# Nanobody designs against Excinuclease ABC subunit A

Target sequence: MIASYKDEDTERFAMGVRVRRFVPFERVALRKIRQLQVCASLDDLRVPPGNRLEALKGDRAGQYSISVNERYRVCFEWRQEMAWNVEIVDYHK

Starting nanobody, numbered sequentially along the chain: QVQLVESGGGLVQAGDSLRLSCAASGRTIDNAIVAWFRQAPGKEREFVAAIDALIGITYYADSVRGRFTISKDNAKNTVNLRMNSLKSEDTAIYYCAASFVFNLPLVRRPSGYQYWGQGTQVTVSS

Co-folded model of the target and the binder:
Amino acid sequence: MIASYKDEDTERFAMGVRVRRFVPFERVALRKIRQLQVCASLDDLRVPPGNRLEALKGDRAGQYSISVNERYRVCFEWRQEMAWNVEIVDYHK
Amino acid sequence: QVQLVESGGGLVQAGDSLRLSCAASGRTIDNAIVAWFRQAPGKEREFVAAIDALIGITYYADSVRGRFTISKDNAKNTVNLRMNSLKSEDTAIYYCAASFVFNLPLVRRPSGYQYWGQGTQVTVSS
Repeated sequence: MIASYKDEDTERFAMGVRVRRFVPFERVALRKIRQLQVCASLDDLRVPPGNRLEALKGDRAGQYSISVNERYRVCFEWRQEMAWNVEIVDYHK
Repeated sequence: QVQLVESGGGLVQAGDSLRLSCAASGRTIDNAIVAWFRQAPGKEREFVAAIDALIGITYYADSVRGRFTISKDNAKNTVNLRMNSLKSEDTAIYYCAASFVFNLPLVRRPSGYQYWGQGTQVTVSS
């Protein structure tokens, strides 16, 4: 389940509003958000393997991510069996 | 703007099966939560079943679990409710409802749904 969002774009997107910068990958991204909304545990997110569930390091230590595509990920903190500060992040530099 | 039209209702005997269809127009429902509710005379509208069309997860009221099956047909932009082993207690007007806003606590609640059909009558005689 999702307890909070880090930014307004991700929150509005999760609520069904089309967000222009997410349009190219919106179907996949919406599926990933929905998986976070319904999952009961962090381990549920290891399936499908394409999620590539990962504990992040460095500047994002304490966060996890699941893949949207080669460039974008959904990042979040996990506590109390919920996802916190959920954000769709451009992992491309 | 989404329009929902239910079909497939009718009069049947206890033990029979029926298949209800909910056809959507105006927008694809491939990322919607679609549900069936029912209302018997003198009772409040009650949850029957829902499908998260995006990820395929289904929800059922305890009273219909194992007897009813909700499914989607993306090619026809429809959601179907196959009702097996019908009982007189299943007699009601069945409503299709849809929402493009997902809220897990509200999946089983009428207030969780933005769009509603007109309903189709199902009558089960003993």

All structures and binding outcomes here are computed predictions, with no experiment behind them.

## D52F and F100M

The binder's Asp52 (CDR2) and Phe100 (CDR3) have no assignable contacts, because the starting design lacks a reliable pose. In the prediction, changing both seems to hurt binding. The pose remains uncertain, so contacts offer no explanation, and the starting design stays the incumbent.

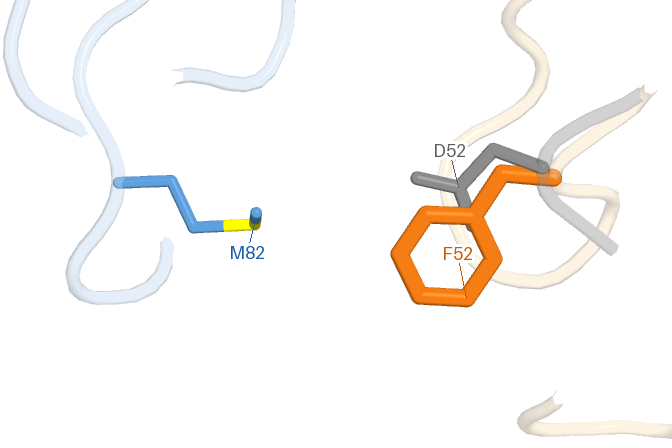
D52F near the target's Met82, with the old binder laid onto the new pose, the old side chain gray, the new one orange and target residues blue. Only one of the repeated predictions is pictured each time, with dashes for its possible hydrogen bonds; only those that persist from model to model count as bonds in the text.

## D30E

This change lengthens the binder's Asp30 in CDR1, whose partners are likewise unknown. The variant's predicted engagement with the target likely remains steady. Glutamate keeps the charge, but the pose is still unresolved and the incumbent stands.

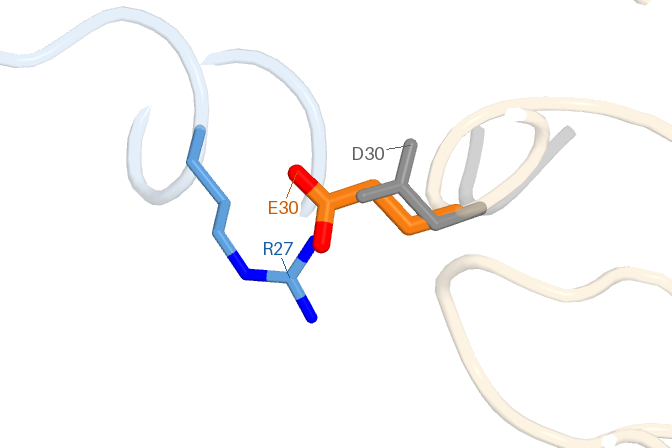
D30E with the target's Arg27.

## D52T

The binder's Asp52, still without a defined partner, becomes a neutral, branched threonine. The model suggests that this leaves affinity lower than before. No dependable pose emerges to show why, and Asp52 stays.

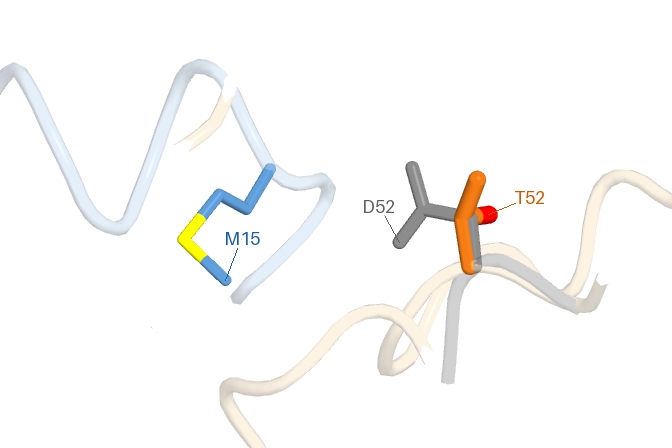
D52T near the target's Met15, with the old binder laid onto the new pose.

## N31E and F102L

The binder's Asn31 (CDR1) gains a negative charge and Phe102 (CDR3) loses its ring; neither has known contacts. Introducing the pair is predicted to raise binding, and this design becomes the incumbent.

A credible pose now appears along a target helix. Glu31 lies against the target's Arg27 and Leu30, forms a salt bridge with Arg27 and makes a backbone hydrogen bond to Arg34. Leu102 rests on the target's Gln37, with a backbone hydrogen bond to it. An acid plausibly suits this arginine-rich surface, though the two changes share the credit.

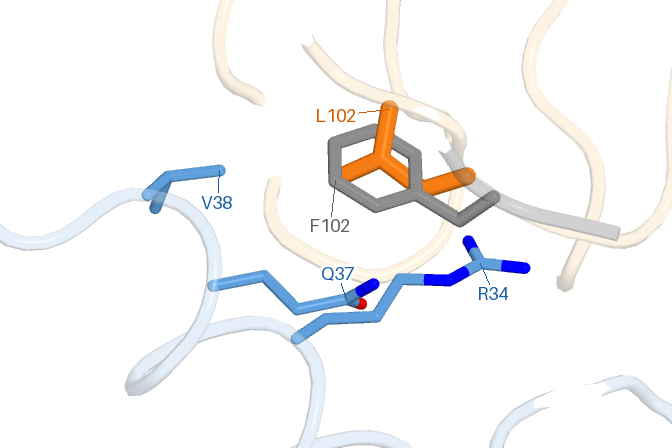
F102L with the target's Arg34, Gln37 and Val38.

## I57V

This change shortens the binder's Ile57 in CDR2, which leans on the target's Val38. Computed against the incumbent, the outcome is positive for binding, and Val57 is carried forward. It has no persistent target contact, but the binder's Ile55 now reaches the target's Arg31. The smaller side chain may let the loop settle more snugly.

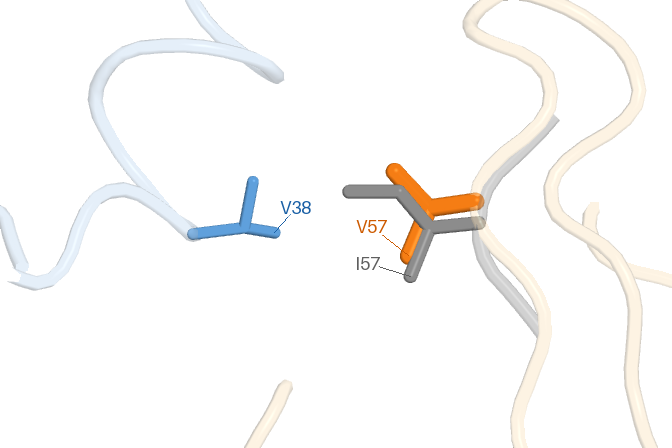
I57V with the target's Val38.

## I33Q and F100Q

The binder's Ile33 (CDR1) grazes the target's Arg34, and Phe100 makes a backbone hydrogen bond to that arginine. On this prediction, turning both into glutamine would make binding much weaker, so neither change is kept. The pose becomes unreliable, perhaps because one or both hydrophobic side chains support the loops around Arg34.

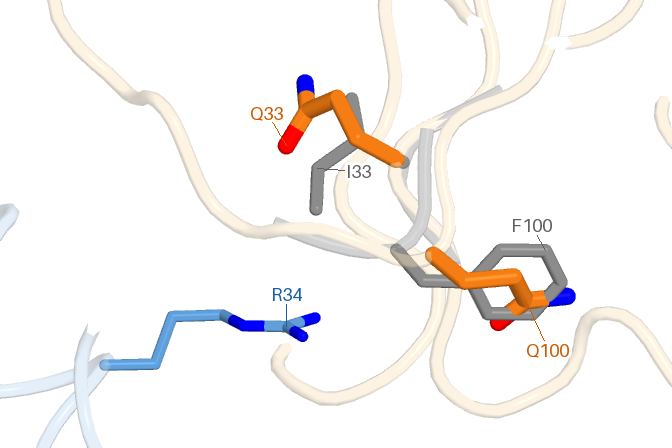
I33Q and F100Q with the target's Arg34.

## L104I

The binder's Leu104 in CDR3, which sits against the target's Val38, is swapped for its isomer. In the model this seems to hurt binding, and the incumbent stands. Ile104 touches both Gln37 and Val38 of the target, so the contacts do not explain the decline.

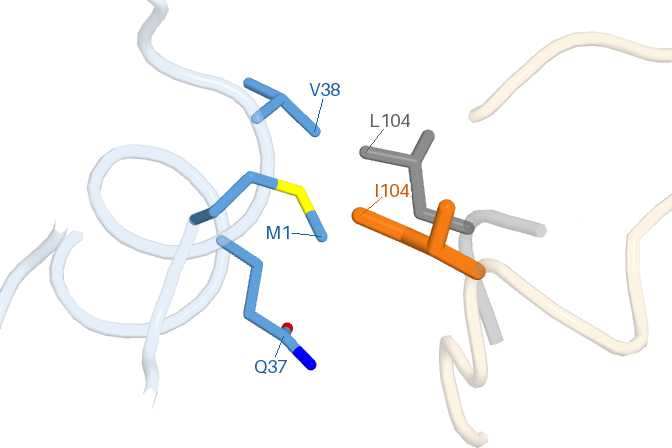
L104I with the target's Met1, Gln37 and Val38.

## D30S and I55V

The binder's Asp30 forms a salt bridge with the target's Arg27, while Ile55 (CDR2) covers the target's Arg31, Arg34 and Val38. This variant's predicted engagement likely fades sharply, and it is dropped. No reliable pose remains. Serine removes a charge and valine trims a hydrophobic surface, and either loss could be responsible.

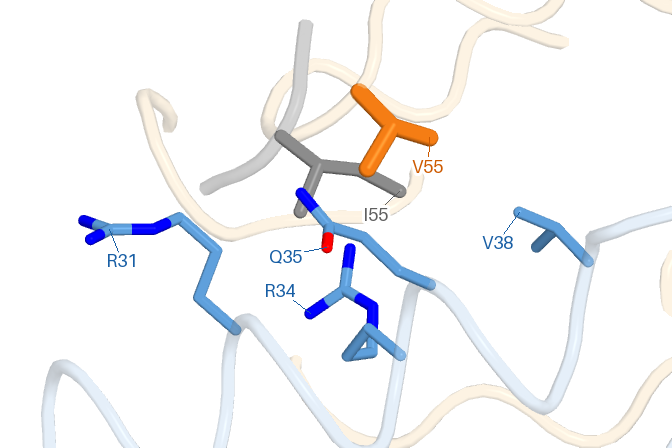
I55V with the target's Arg31, Arg34, Gln35 and Val38.

## Y59W and P105R

The binder's Tyr59 (CDR2) just brushes the target's Val38, and Pro105 (CDR3) has no lasting target contact. The model suggests that changing both leaves affinity higher than before, making this the incumbent.

Trp59 still only brushes Val38, and Arg105 finds no stable partner. The gains lie elsewhere: the binder's Glu31 packs against the target's Arg27, and Leu102 against the target's Arg34. An indirect shift of the loops is plausible, but cannot be assigned to either change.

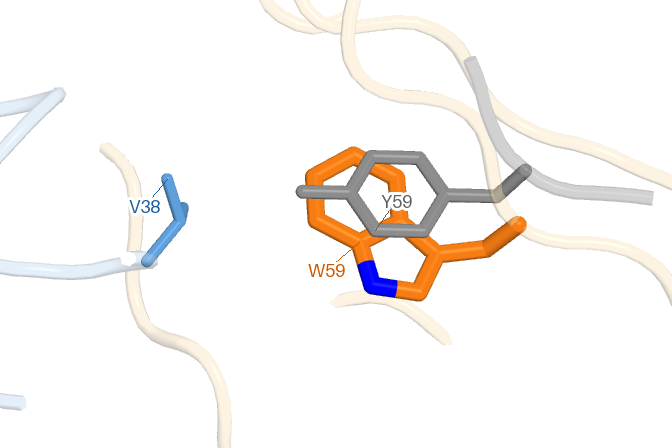
Y59W with the target's Val38.

## L54V and L102I

The binder's Leu54 (CDR2) lies across the target's Leu30, Arg31 and Arg34. Leu102 contacts the target's Arg34 and Gln37, with its backbone hydrogen bond to the latter. Introducing both changes is expected to lower binding greatly, so the leucines stay. The pose turns uncertain. Valine and isoleucine branch next to the backbone and may fit the helix less well at one or both sites.

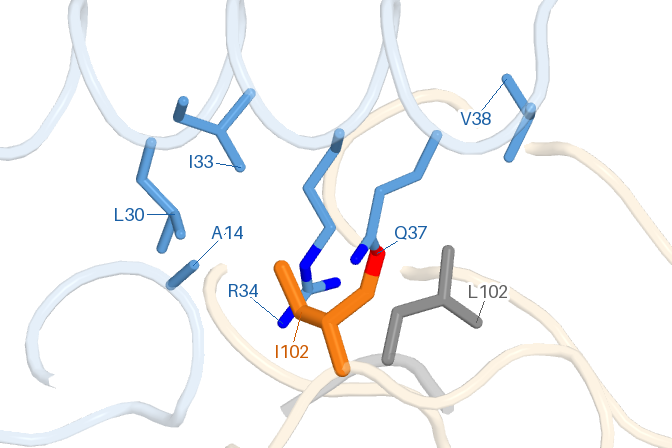
L102I with the target's Ala14, Leu30, Ile33, Arg34, Gln37 and Val38.

## D30S and L102F

These changes replace the binder's Asp30, paired with the target's Arg27, and Leu102, seated on the target's Arg34 and Gln37. Computed against the incumbent, the outcome is strongly negative for binding, and both are discarded.

Ser30 offers Arg27 a hydrogen bond in place of the salt bridge. Phe102 extends to the target's Val38 but loses the backbone bond to Gln37. The binder also loses Glu31's packing on Arg27, Phe100's backbone bond to Arg34 and Val101's contact with the target's Met15. The ring may displace CDR3, although the missing charge could also matter.

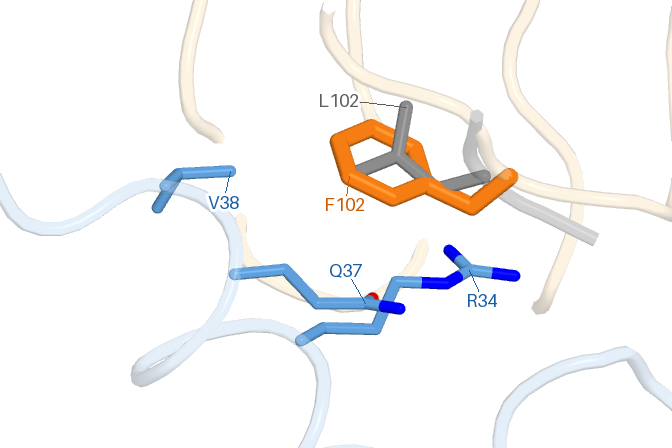
L102F with the target's Arg34, Gln37 and Val38.

## A32H and F100G

The binder's Ala32 (CDR1) has only a glancing contact with the target's Arg34, to which Phe100 makes its backbone hydrogen bond. On this prediction, the pair of changes would make binding far weaker, and the incumbent stands. His32 remains marginal, while Gly100 holds no consistent contact. Glycine may leave the backbone too mobile for that bond, though crowding by histidine is not excluded.

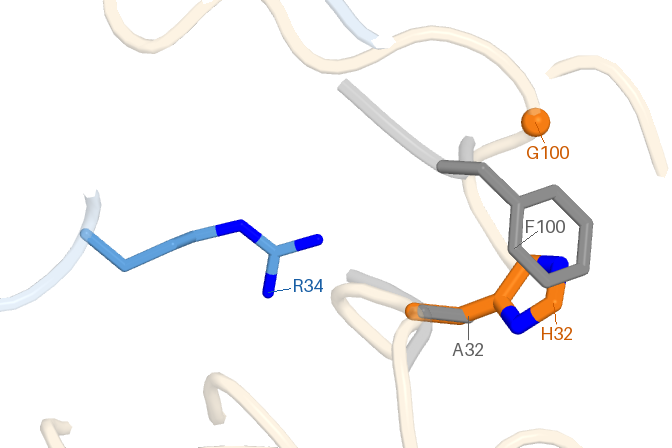
A32H and F100G with the target's Arg34.

## L102Y and L104F

Aromatic rings replace the binder's Leu102, on the target's Arg34 and Gln37, and Leu104, now in light contact with the target's Met1, Gln37 and Val38. In the model this seems to hurt binding badly, so neither is kept.

Tyr102 retains its neighbours and Phe104 presses on Gln37 and Val38. However, the backbone bonds from binder positions 100 and 102 disappear, along with Val101's contact with the target's Met15. The resemblance to the Phe102 design suggests that bulk here pushes CDR3 out of place.

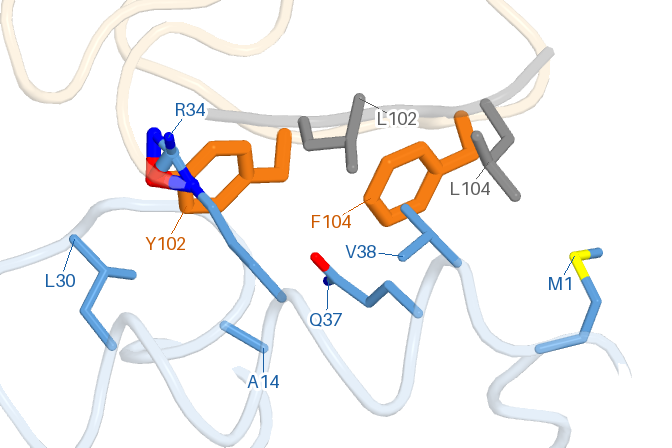
L102Y and L104F with the target's Met1, Ala14, Leu30, Arg34, Gln37 and Val38.

## L104I and Q114N

The binder's Leu104 skims the target's Met1, Gln37 and Val38, while Gln114 (CDR3) has no regular target contact. This variant's predicted engagement likely intensifies, and it becomes the incumbent.

Ile104 settles against Met1, and Asn114 still lacks a partner. L104I alone fared worse earlier, so the gain may depend on Q114N or on the intervening Y59W and P105R.

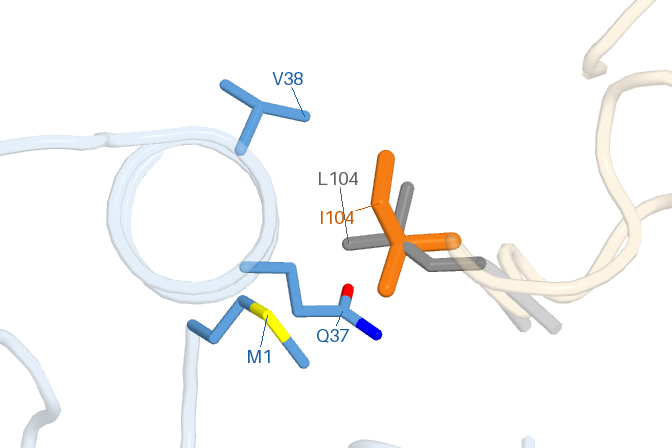
L104I with the target's Met1, Gln37 and Val38.

## I104Y

The binder's Ile104, resting on the target's Met1, becomes tyrosine. The model suggests that this leaves affinity far lower than before, and Ile104 stays. The pose is no longer dependable, possibly because the ring is too large for this spot.

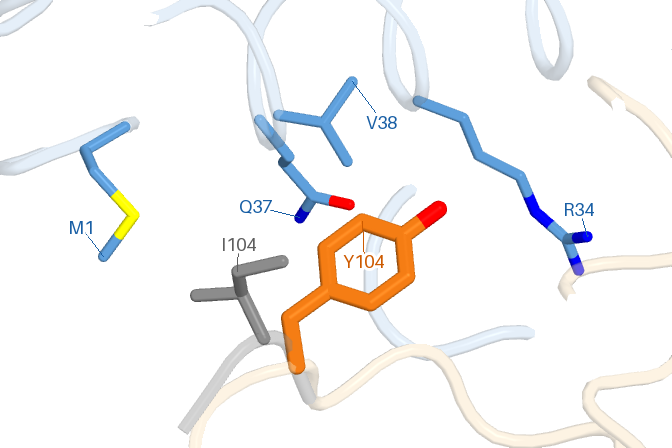
I104Y with the target's Met1, Arg34, Gln37 and Val38.

## D52Q

The binder's Asp52 lies against the target's Arg34 and forms a salt bridge with it. Introducing glutamine is predicted to lower binding steeply, so the incumbent stands. No trustworthy pose survives. The charge probably matters, which also fits the earlier declines with neutral threonine and phenylalanine here.

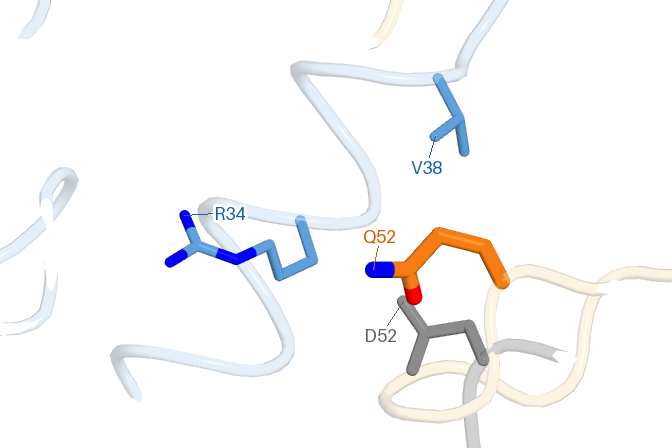
D52Q with the target's Arg34 and Val38.

## D30G and V101P

The binder's Asp30 pairs with the target's Arg27, and Val101 (CDR3) touches the target's Met15. Computed against the incumbent, changing both is strongly negative for binding, and the design is dropped. Its pose is uncertain. Glycine removes the salt bridge and proline constrains a hydrogen-bonding stretch of backbone; either might be the cause.

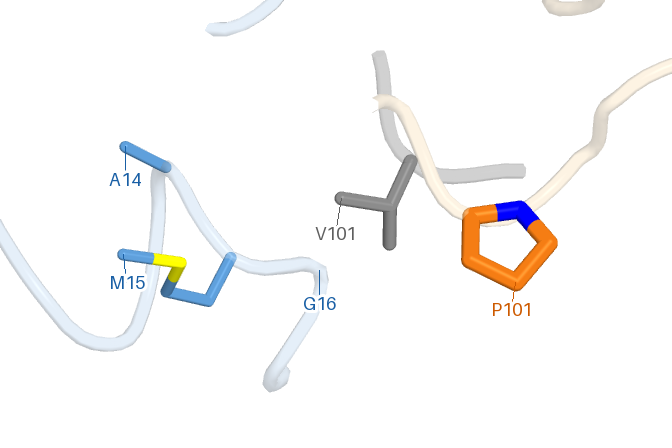
V101P with the target's Ala14, Met15 and Gly16.

## Final design

The best design carries N31E, I57V, Y59W, F102L, L104I, P105R and Q114N. Its interface is confidently modelled, and its predicted binding is far better than the starting design's.

Final sequence: QVQLVESGGGLVQAGDSLRLSCAASGRTIDEAIVAWFRQAPGKEREFVAAIDALIGVTWYADSVRGRFTISKDNAKNTVNLRMNSLKSEDTAIYYCAASFVLNIRLVRRPSGYNYWGQGTQVTVSS

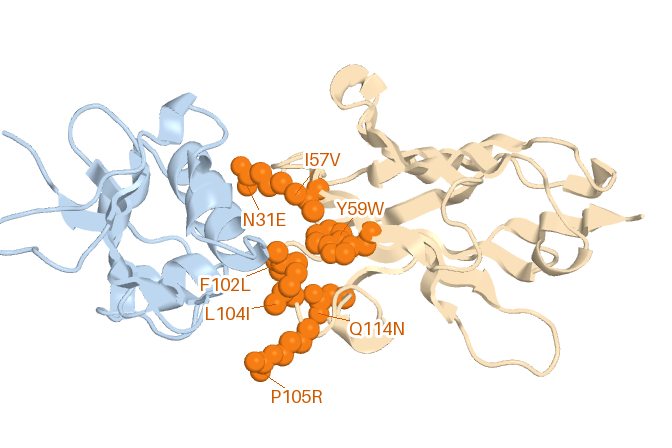
The whole final complex, with the target pale blue, the binder pale orange and side chains that differ from the start as orange spheres.

## What this target wants

The predictions favor acids facing the target's helical arginines: binder Asp30 and Glu31 for Arg27, and Asp52 for Arg34. Hydrophobic side chains surround these pairs. The binder's Ile33 meets Arg34, Leu54 and Ile55 cover the helix from Arg27 to Val38, and Trp59 rests on Val38. At binder position 57, valine is preferred to isoleucine.

In CDR3, they favor Phe100 and Leu102, with backbone hydrogen bonds to the target's Arg34 and Gln37 respectively. Compact aliphatic residues, Val101 and Ile104, meet the target's Met15 and Met1.

The predictions disfavor neutral residues at binder position 52 and tyrosine at 104. On evidence from paired changes only, they also disfavor losing the acid at 30, shortening 54 or 55, replacing Phe100, proline at 101, and isoleucine or aromatic rings at 102.